Designing a nanobody against the molybdopterin synthase sulfur carrier subunit

The target, molybdopterin synthase sulfur carrier subunit: IVFLLQVCVLYFAKSVELTGVKEEKTVAVPTPISSHDLWKLLVQRHPRLCTLQDGVVLAVRQEYVPIGDQVLTLGDGDEVAVVPPLSGG

The starting nanobody, numbered sequentially along the chain: QVQLQESGGGLVQAGGSLRLSCAASGRTLDDINVGWFRQAPGKEREFVATVLTVIDTAVYADFVKGRFTLSRDNAKNMVYLQMNSLKPEDTAVYYCGAGSQDAPEPSAKGYDYWGQGTQVTVSS

Predicted structure:
């Protein structure tokens, strides 16, 4: 019941610097998937993202999703945003 | 370096079952993604199933939907594909491929090492 589909991943703020891109339009991800496992796959794709670990959240369908055990059911072409923590001054 | 050898193919009637095996050597299954692909005459090699080792999850091509089950035995360094409810359109040479763990895509491009293939023929 787990199958791969393609999503659009959007990177914001520090994550743009760490990945070198603002978006990737066709990223294959399994669904259903926990936000924790989704994050692990994104870090596998872009290893420097691991530096955001303690404050990063994902955004899916305009809702923030903390990194954890919450299971996501993604649709083909969904947008997954990587939202890093605000930089402190 | 990794070497892969497939076995378990053969001739089976529609509705039947086969179990394919992929023996890996040179690297352990903890370090690589091993997936199953197939290639029918005149077609490109297409993704069937893999285990994404980073999240320890089997994933399948849409056309498989519940008919095939991927499993592995890390102690024997073996990956298996249990194929049930076989259809004539499943006729193809089945290959196992190995790639790095940073290649989670369902395309052959993410796999660097291939076995020789095992023929599966499903008659009606």
């Amino acid at each position: 019941i787990v199958f791969l589909l393609q999503v659009c991943v959007l990177y914001f703020a520090k994550s743009v610097e760490l990945t070198g891109v603002k978006e990737e339009k066709t990223v294959a991800v399994p669904t259903p998937i926990s936000s924790h496992d989704l994050w692990k796959l994104l870090v596998q794709r872009h290893p420097r993202l691991c530096t955001l670990q303690d404050g990063v959240v994902l955004a899916v369908r305009q809702e923030y999703v903390p990194i954890g055990d919450q299971v996501l059911t993604l649709g083909d072409g969904d947008e997954v945003a990587v939202v890093p923590p605000l930089s402190g001054g | 370096q990794v070497q892969l050898q497939e076995s378990g193919g053969g001739l089976v009637q529609a509705g039947g079952s086969l179990r394919l095996s992929c023996a890996a050597s040179g690297r352990t299954l903890d370090d690589i993604n091993v997936g199953w692909f197939r290639q029918a005459p005149g077609k490109e090699r297409e993704f069937v199933a893999t285990v994404l080792t980073v999240i320890d999850t089997a994933v399948y091509a849409d056309f498989v939907k519940g008919r095939f089950t991927l499993s592995r035995d890390n102690a024997k360094n073996m990956v298996y594909l249990q194929m049930n409810s076989l259809k004539p359109e499943d006729t193809a040479v089945y290959y196992c491929g190995a790639g790095s763990q940073d290649a989670p895509e369902p395309s052959a491009k993410g796999y660097d090492y291939w076995g020789q293939g095992t023929q599966v023929t499903v008659s009606s």

All structures and outcomes here come from computational predictions of the binding interface, not from measurements.

1. The first mutant, L29->I, scored level with the starting design. Position 29 lies in the nanobody's CDR1, and neither leucine nor its isomer made steady contact with the target from there. The starting design remained the incumbent.

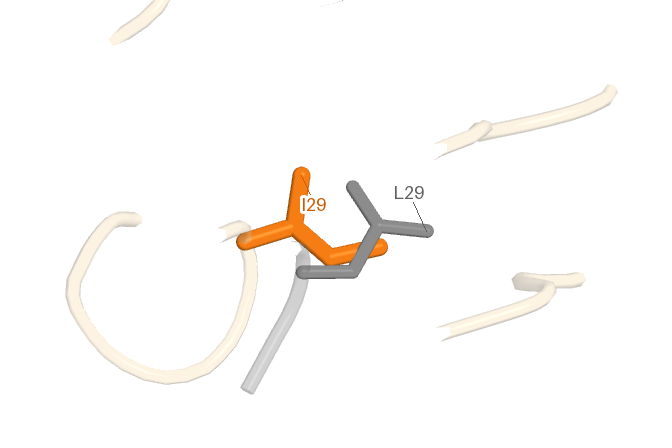
Close-up of L29->I, with the old side chain in gray and the new one in orange; target residues, blue in these close-ups, are too distant to be drawn here. In every panel, a dashed line is a polar contact in that particular model; the discussion ignores those that don't recur across predictions.

2. With V59->L in CDR2, the modelled interaction got weaker. Valine had rested against the target's L4 and P30, a hydrophobic patch on its strands, whereas the leucine mutant could not be placed with confidence. Leucine is just as greasy but reaches farther, so the space may suit a shorter side chain. V59 stayed.

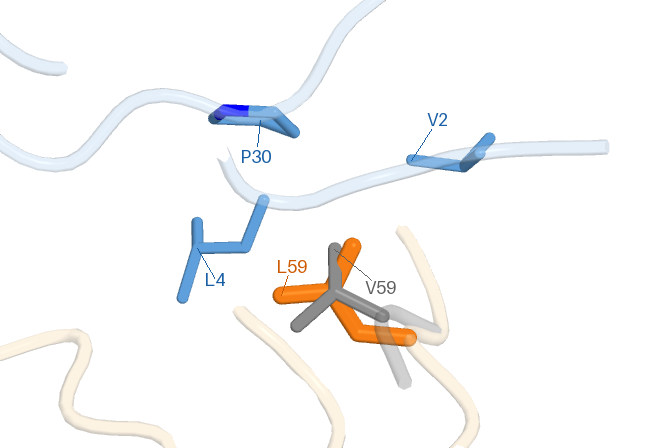
V59->L beside target residues V2, L4 and P30.

3. V54->T/P104->T scored above the incumbent. In CDR2, V54 had lain against K40 and Q44 of the target's helix, with a backbone hydrogen bond to K40. Threonine, similar in shape but carrying a hydroxyl, kept all this while also touching L41 and hydrogen-bonding to Q44. In CDR3, P104 had only grazed the target's L4 and Q44, whereas T104 leaned on Q44 and hydrogen-bonded to it. The nanobody's Y60 also gained a backbone-to-backbone hydrogen bond with the target's V2. Small polar side chains plausibly suit the glutamine's amide, though the credit could not be divided between the mutations. Both were carried forward.

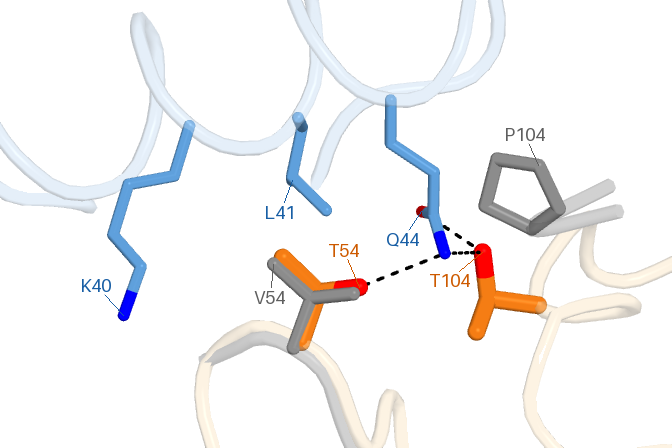
V54->T/P104->T with target residues K40, L41 and Q44.

4. The CDR3 pair Q101->L/D102->A made the modelled interaction stronger. Both original residues had merely brushed the target's Q44. A102 did no more, but L101 settled against it, perhaps covering the nonpolar stretch of the glutamine side chain. The rest of the loop shifted too: T104 stopped packing against Q44 and gained a hydrogen bond to the backbone of the target's A28, while the nanobody's P106 lost its packing on A28. Either mutation could have driven the gain, and the double mutant became the incumbent.

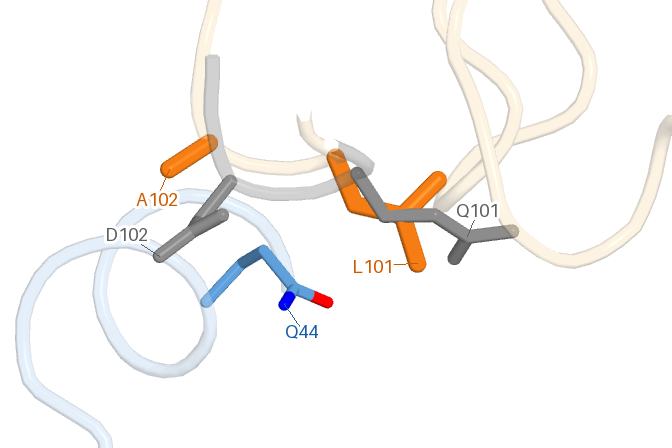
Q101->L/D102->A near the target's Q44, with the old binder overlaid on the new pose.

5. L101->P scored below the incumbent. Proline still sat against the target's Q44, as leucine had, so the contacts did not explain the drop. Its ring restricts the backbone and may have disturbed the shape of CDR3. Leucine was retained.

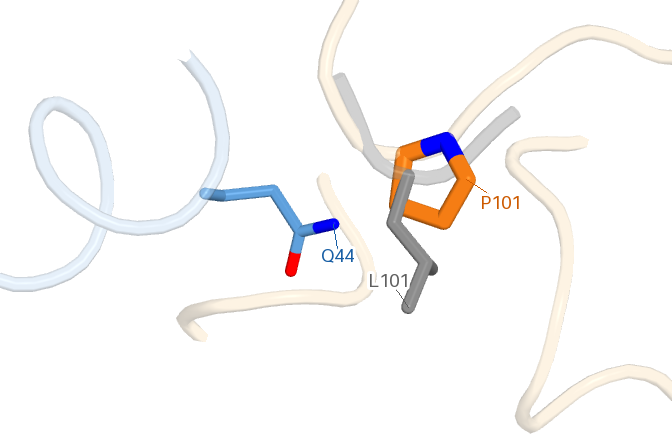
L101->P next to the target's Q44.

6. The modelled interaction got much weaker with L52->K/T54->L, both in CDR2. L52 had covered the target's P30, and T54 had combined packing against the helix with hydrogen bonds to K40 and Q44. The mutant had no reliable pose. Lysine would bring a charge to a nonpolar contact, and leucine would replace a hydroxyl with extra bulk. Either could have done the damage, and neither was kept.

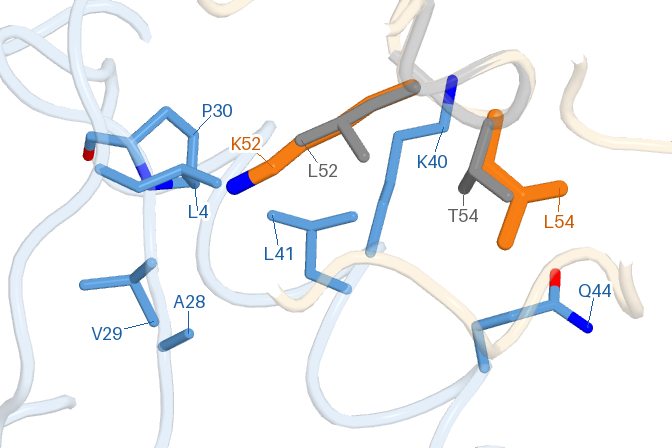
L52->K/T54->L superimposed on the earlier design's pose, among target residues L4, A28, V29, P30, K40, L41 and Q44.

7. I55->V left the score essentially unchanged. This CDR2 position lay against D37 and L41 on the target's helix, and valine reached both just as isoleucine had. The extra carbon of isoleucine apparently added little, but with nothing gained the incumbent kept I55.

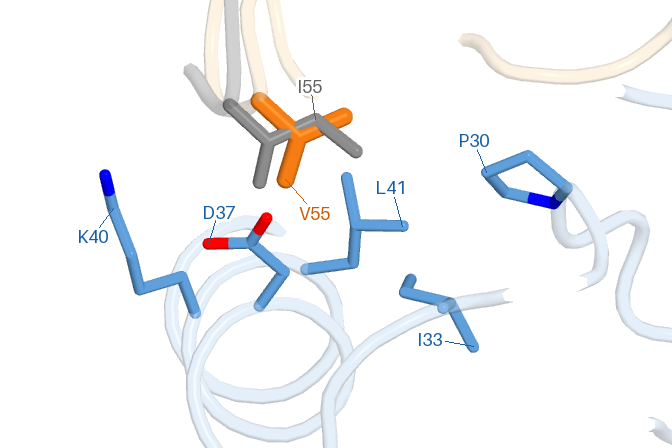
I55->V with target residues P30, I33, D37, K40 and L41.

8. L52->R/P106->N scored far below the incumbent. The nanobody's L52 had been resting on the target's P30, and its P106, by now, on the target's L4. With polar side chains replacing both, the prediction found no dependable arrangement for the complex. This was the second large loss involving a positive charge at 52, which suggests a preference for a hydrophobic residue there, although another mutation came along each time. The mutant was dropped.

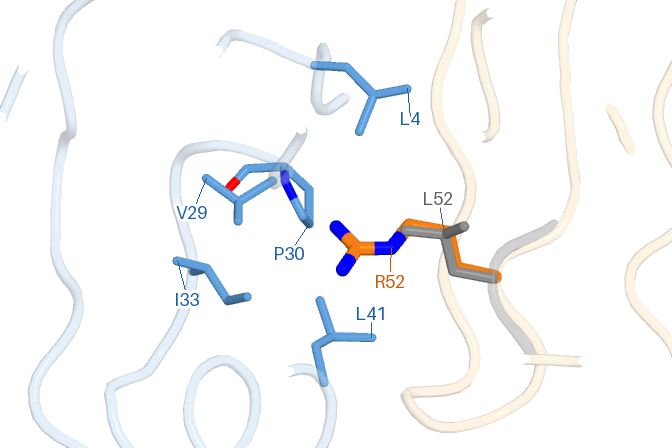
L52->R, with the mutant placed on the earlier design's pose, near target residues L4, V29, P30, I33 and L41.

9. A102->H weakened the modelled interaction. Alanine had made only glancing contact with the target's Q44, while histidine formed a hydrogen bond to that residue's backbone. The new bond evidently did not make for a better design, perhaps because fitting the ring into CDR3 or stripping it of water cost more than the bond returned. A102 stayed.

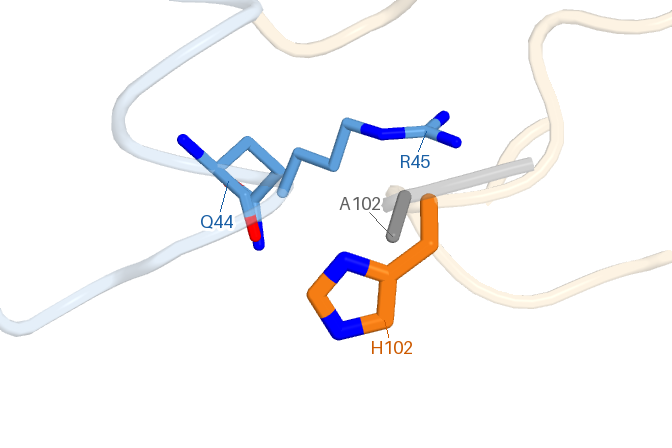
A102->H beside target residues Q44 and R45.

10. T54->R on its own scored far below the incumbent. Threonine had fitted against the target's K40 and L41 and hydrogen-bonded to Q44, but with arginine the pose became uncertain. A long, positive side chain probably crowds this spot and may be repelled by K40. A size limit would also fit the other residues tried at 54, since compact valine and threonine gave defined contacts and the leucine-bearing mutant did not. T54 was kept.

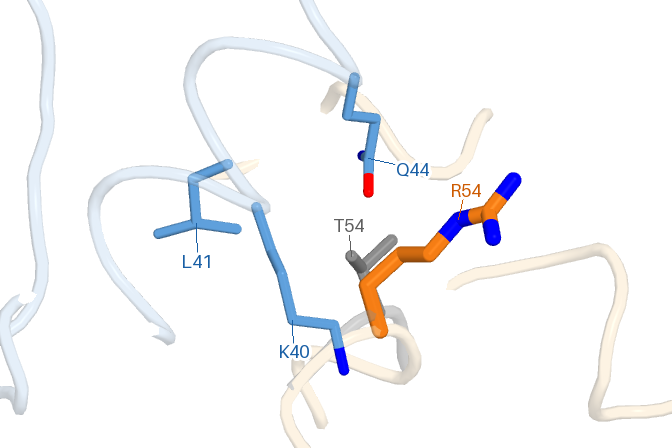
T54->R with target residues K40, L41 and Q44.

11. For E105->I/P106->I in CDR3, the modelled interaction was much weaker. E105, which had formed a salt bridge with the target's R45 in the starting design, now only skimmed the target's T26 and A28, while P106 lay against its L4. The mutant could not be confidently positioned. Isoleucine is hydrophobic enough for L4, so the loop may have needed proline's rigidity or glutamate's polarity, and the paired change could not say which. Both original residues remained.

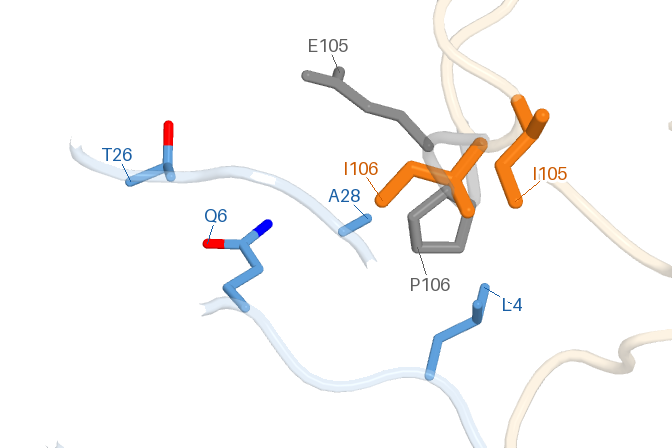
E105->I/P106->I near target residues L4, Q6, T26 and A28.

12. A58->W in CDR2 scored about even with the incumbent. Despite its size, tryptophan only grazed the target's V2, as alanine had, and the nanobody's T54 lost its packing against the target's L41. The large ring probably pointed away from the interface, and it was not adopted.

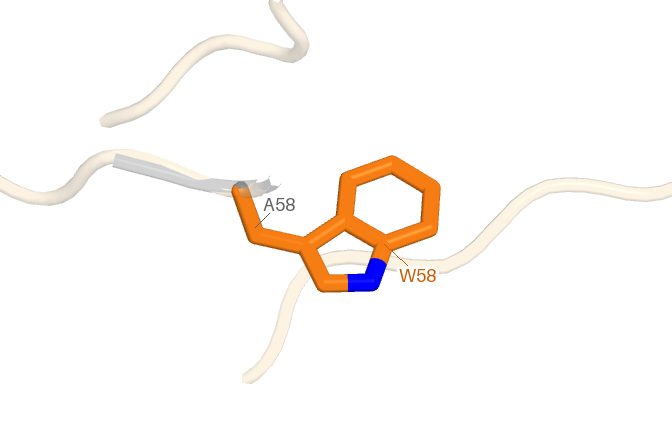
A58->W, with no target residue near enough to be drawn.

13. T57->S/L101->Y fell far below the incumbent. T57 in CDR2 had been nestled against the target's V2, and L101 in CDR3 against its Q44. No trustworthy pose emerged for the mutant. Serine lacks the methyl group that may have served V2, and tyrosine may have been too large beside the helix, but the two effects could not be separated. The incumbent stood.

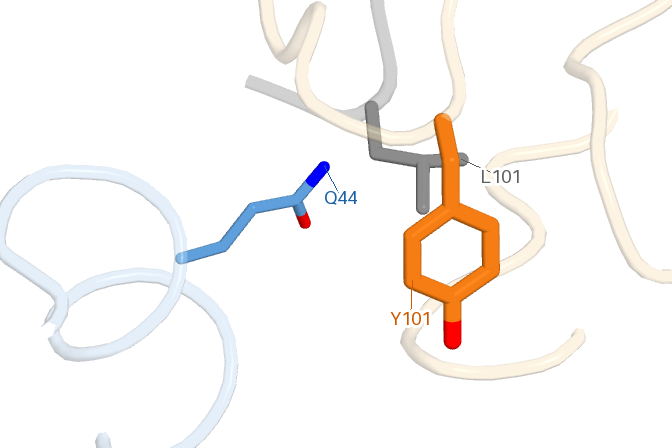
L101->Y next to the target's Q44.

14. L101->I made no real difference to the modelled interaction. Isoleucine lay against the target's Q44 just as leucine had. Taken with the proline and tyrosine mutants, this suggested that a medium-sized, open-chain hydrophobic residue suits the position, whatever its branching. L101 stayed in place.

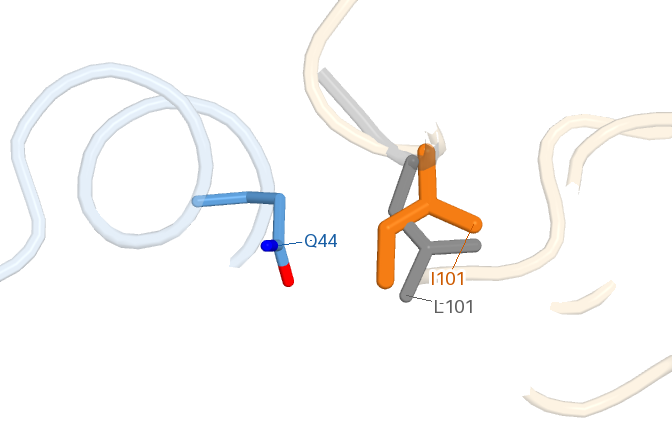
L101->I beside the target's Q44.

15. I32->Y in CDR1 scored above the incumbent. Neither residue touched the target consistently, so direct contacts did not account for the gain. Tyrosine might have helped support the neighboring binding loops, but that is conjecture. Y32 was carried forward.

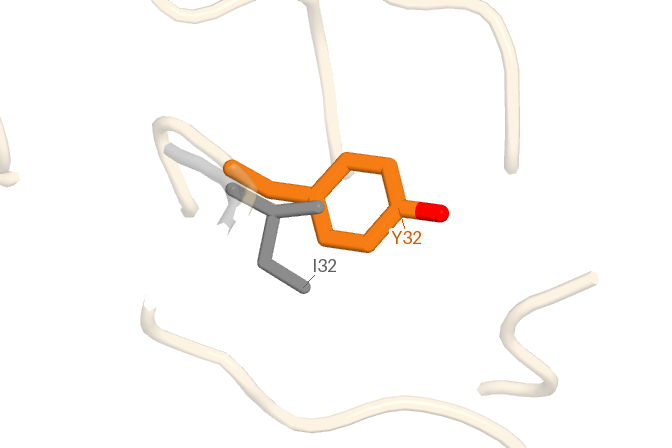
I32->Y, with no target residue within drawing range.

16. I55->Y/A102->E made the modelled interaction much weaker. The nanobody's I55 had been seated on the target's D37 and L41, and its A102 had lightly touched the target's Q44 and R45. Glutamate might have paired with R45, yet the mutant yielded no convincing pose. Tyrosine may have overfilled a site where isoleucine and valine both fitted, or position 102 may again have tolerated a larger residue poorly. Neither mutation was kept.

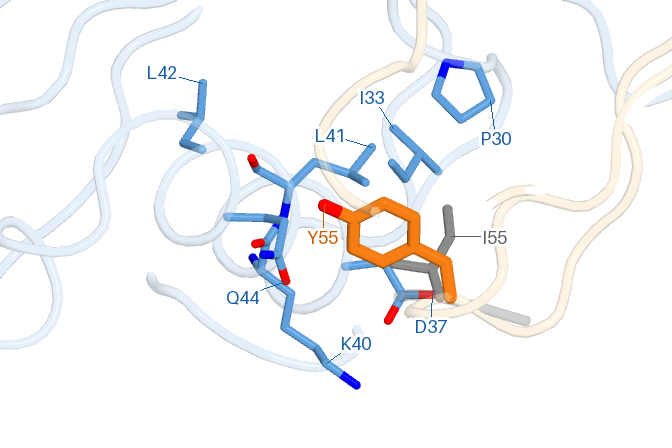
I55->Y overlaid on the earlier design's pose, with target residues P30, I33, D37, K40, L41, L42 and Q44.

17. With A103->N in CDR3, the modelled interaction got stronger. Position 103 had no lasting contact with the target before or after. The nanobody's nearby E105, however, gained hydrogen bonds to the target's Q6 and to the backbone of its A28. Asparagine often stabilizes turns, and it may have shaped the loop so that E105 could reach the target's strands. This mutant became the incumbent.

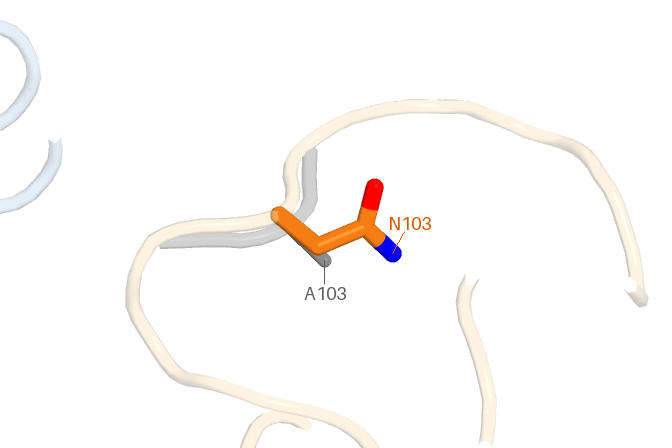
A103->N, with no target residue close enough to be shown.

The best design carried I32->Y/V54->T/Q101->L/D102->A/A103->N/P104->T. It scored far above the starting nanobody and had a confidently predicted interface.

Its sequence was: QVQLQESGGGLVQAGGSLRLSCAASGRTLDDYNVGWFRQAPGKEREFVATVLTTIDTAVYADFVKGRFTLSRDNAKNMVYLQMNSLKPEDTAVYYCGAGSLANTEPSAKGYDYWGQGTQVTVSS

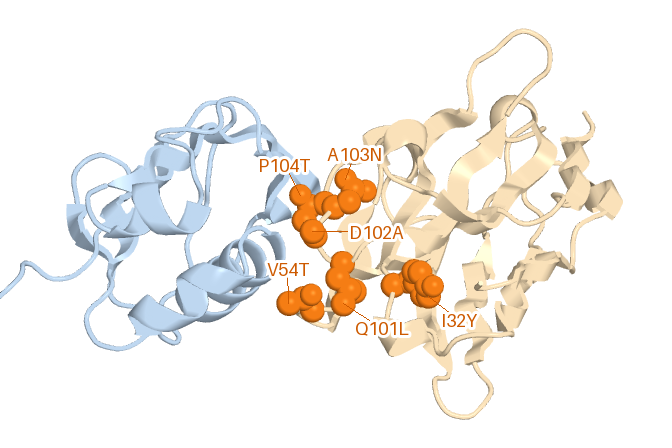
The whole final complex, with the target in pale blue, the nanobody in pale orange and the side chains that differ from the start as orange spheres.

The predictions favored a nanobody that used CDR2 and CDR3 to span the target's helix and strands with modestly sized side chains. On the strands, the nanobody's L52 covered the target's P30, T57 met V2, V59 met V2 and L4, and P106 met L4, all consistent with a need for snug nonpolar packing. The nanobody's T104 and E105 supplied polar groups for the backbone of the target's A28, with E105 also reaching Q6. On the helix, the favored choices were a compact threonine at nanobody position 54 for the target's K40, L41 and Q44, isoleucine or valine at 55 for D37 and L41, and leucine or isoleucine at 101 for Q44, with a small alanine at 102. Y32 and N103 helped in the models without steady target contact of their own.

The clearest things to avoid, according to the predictions, were arginine at nanobody position 54, leucine at 59, proline at 101 and histidine at 102. Positive charge at 52, leucine at 54, serine at 57, tyrosine at 55 or 101, glutamate at 102, isoleucine at 105 and replacement of P106 were also suspect, though each was seen only alongside another mutation.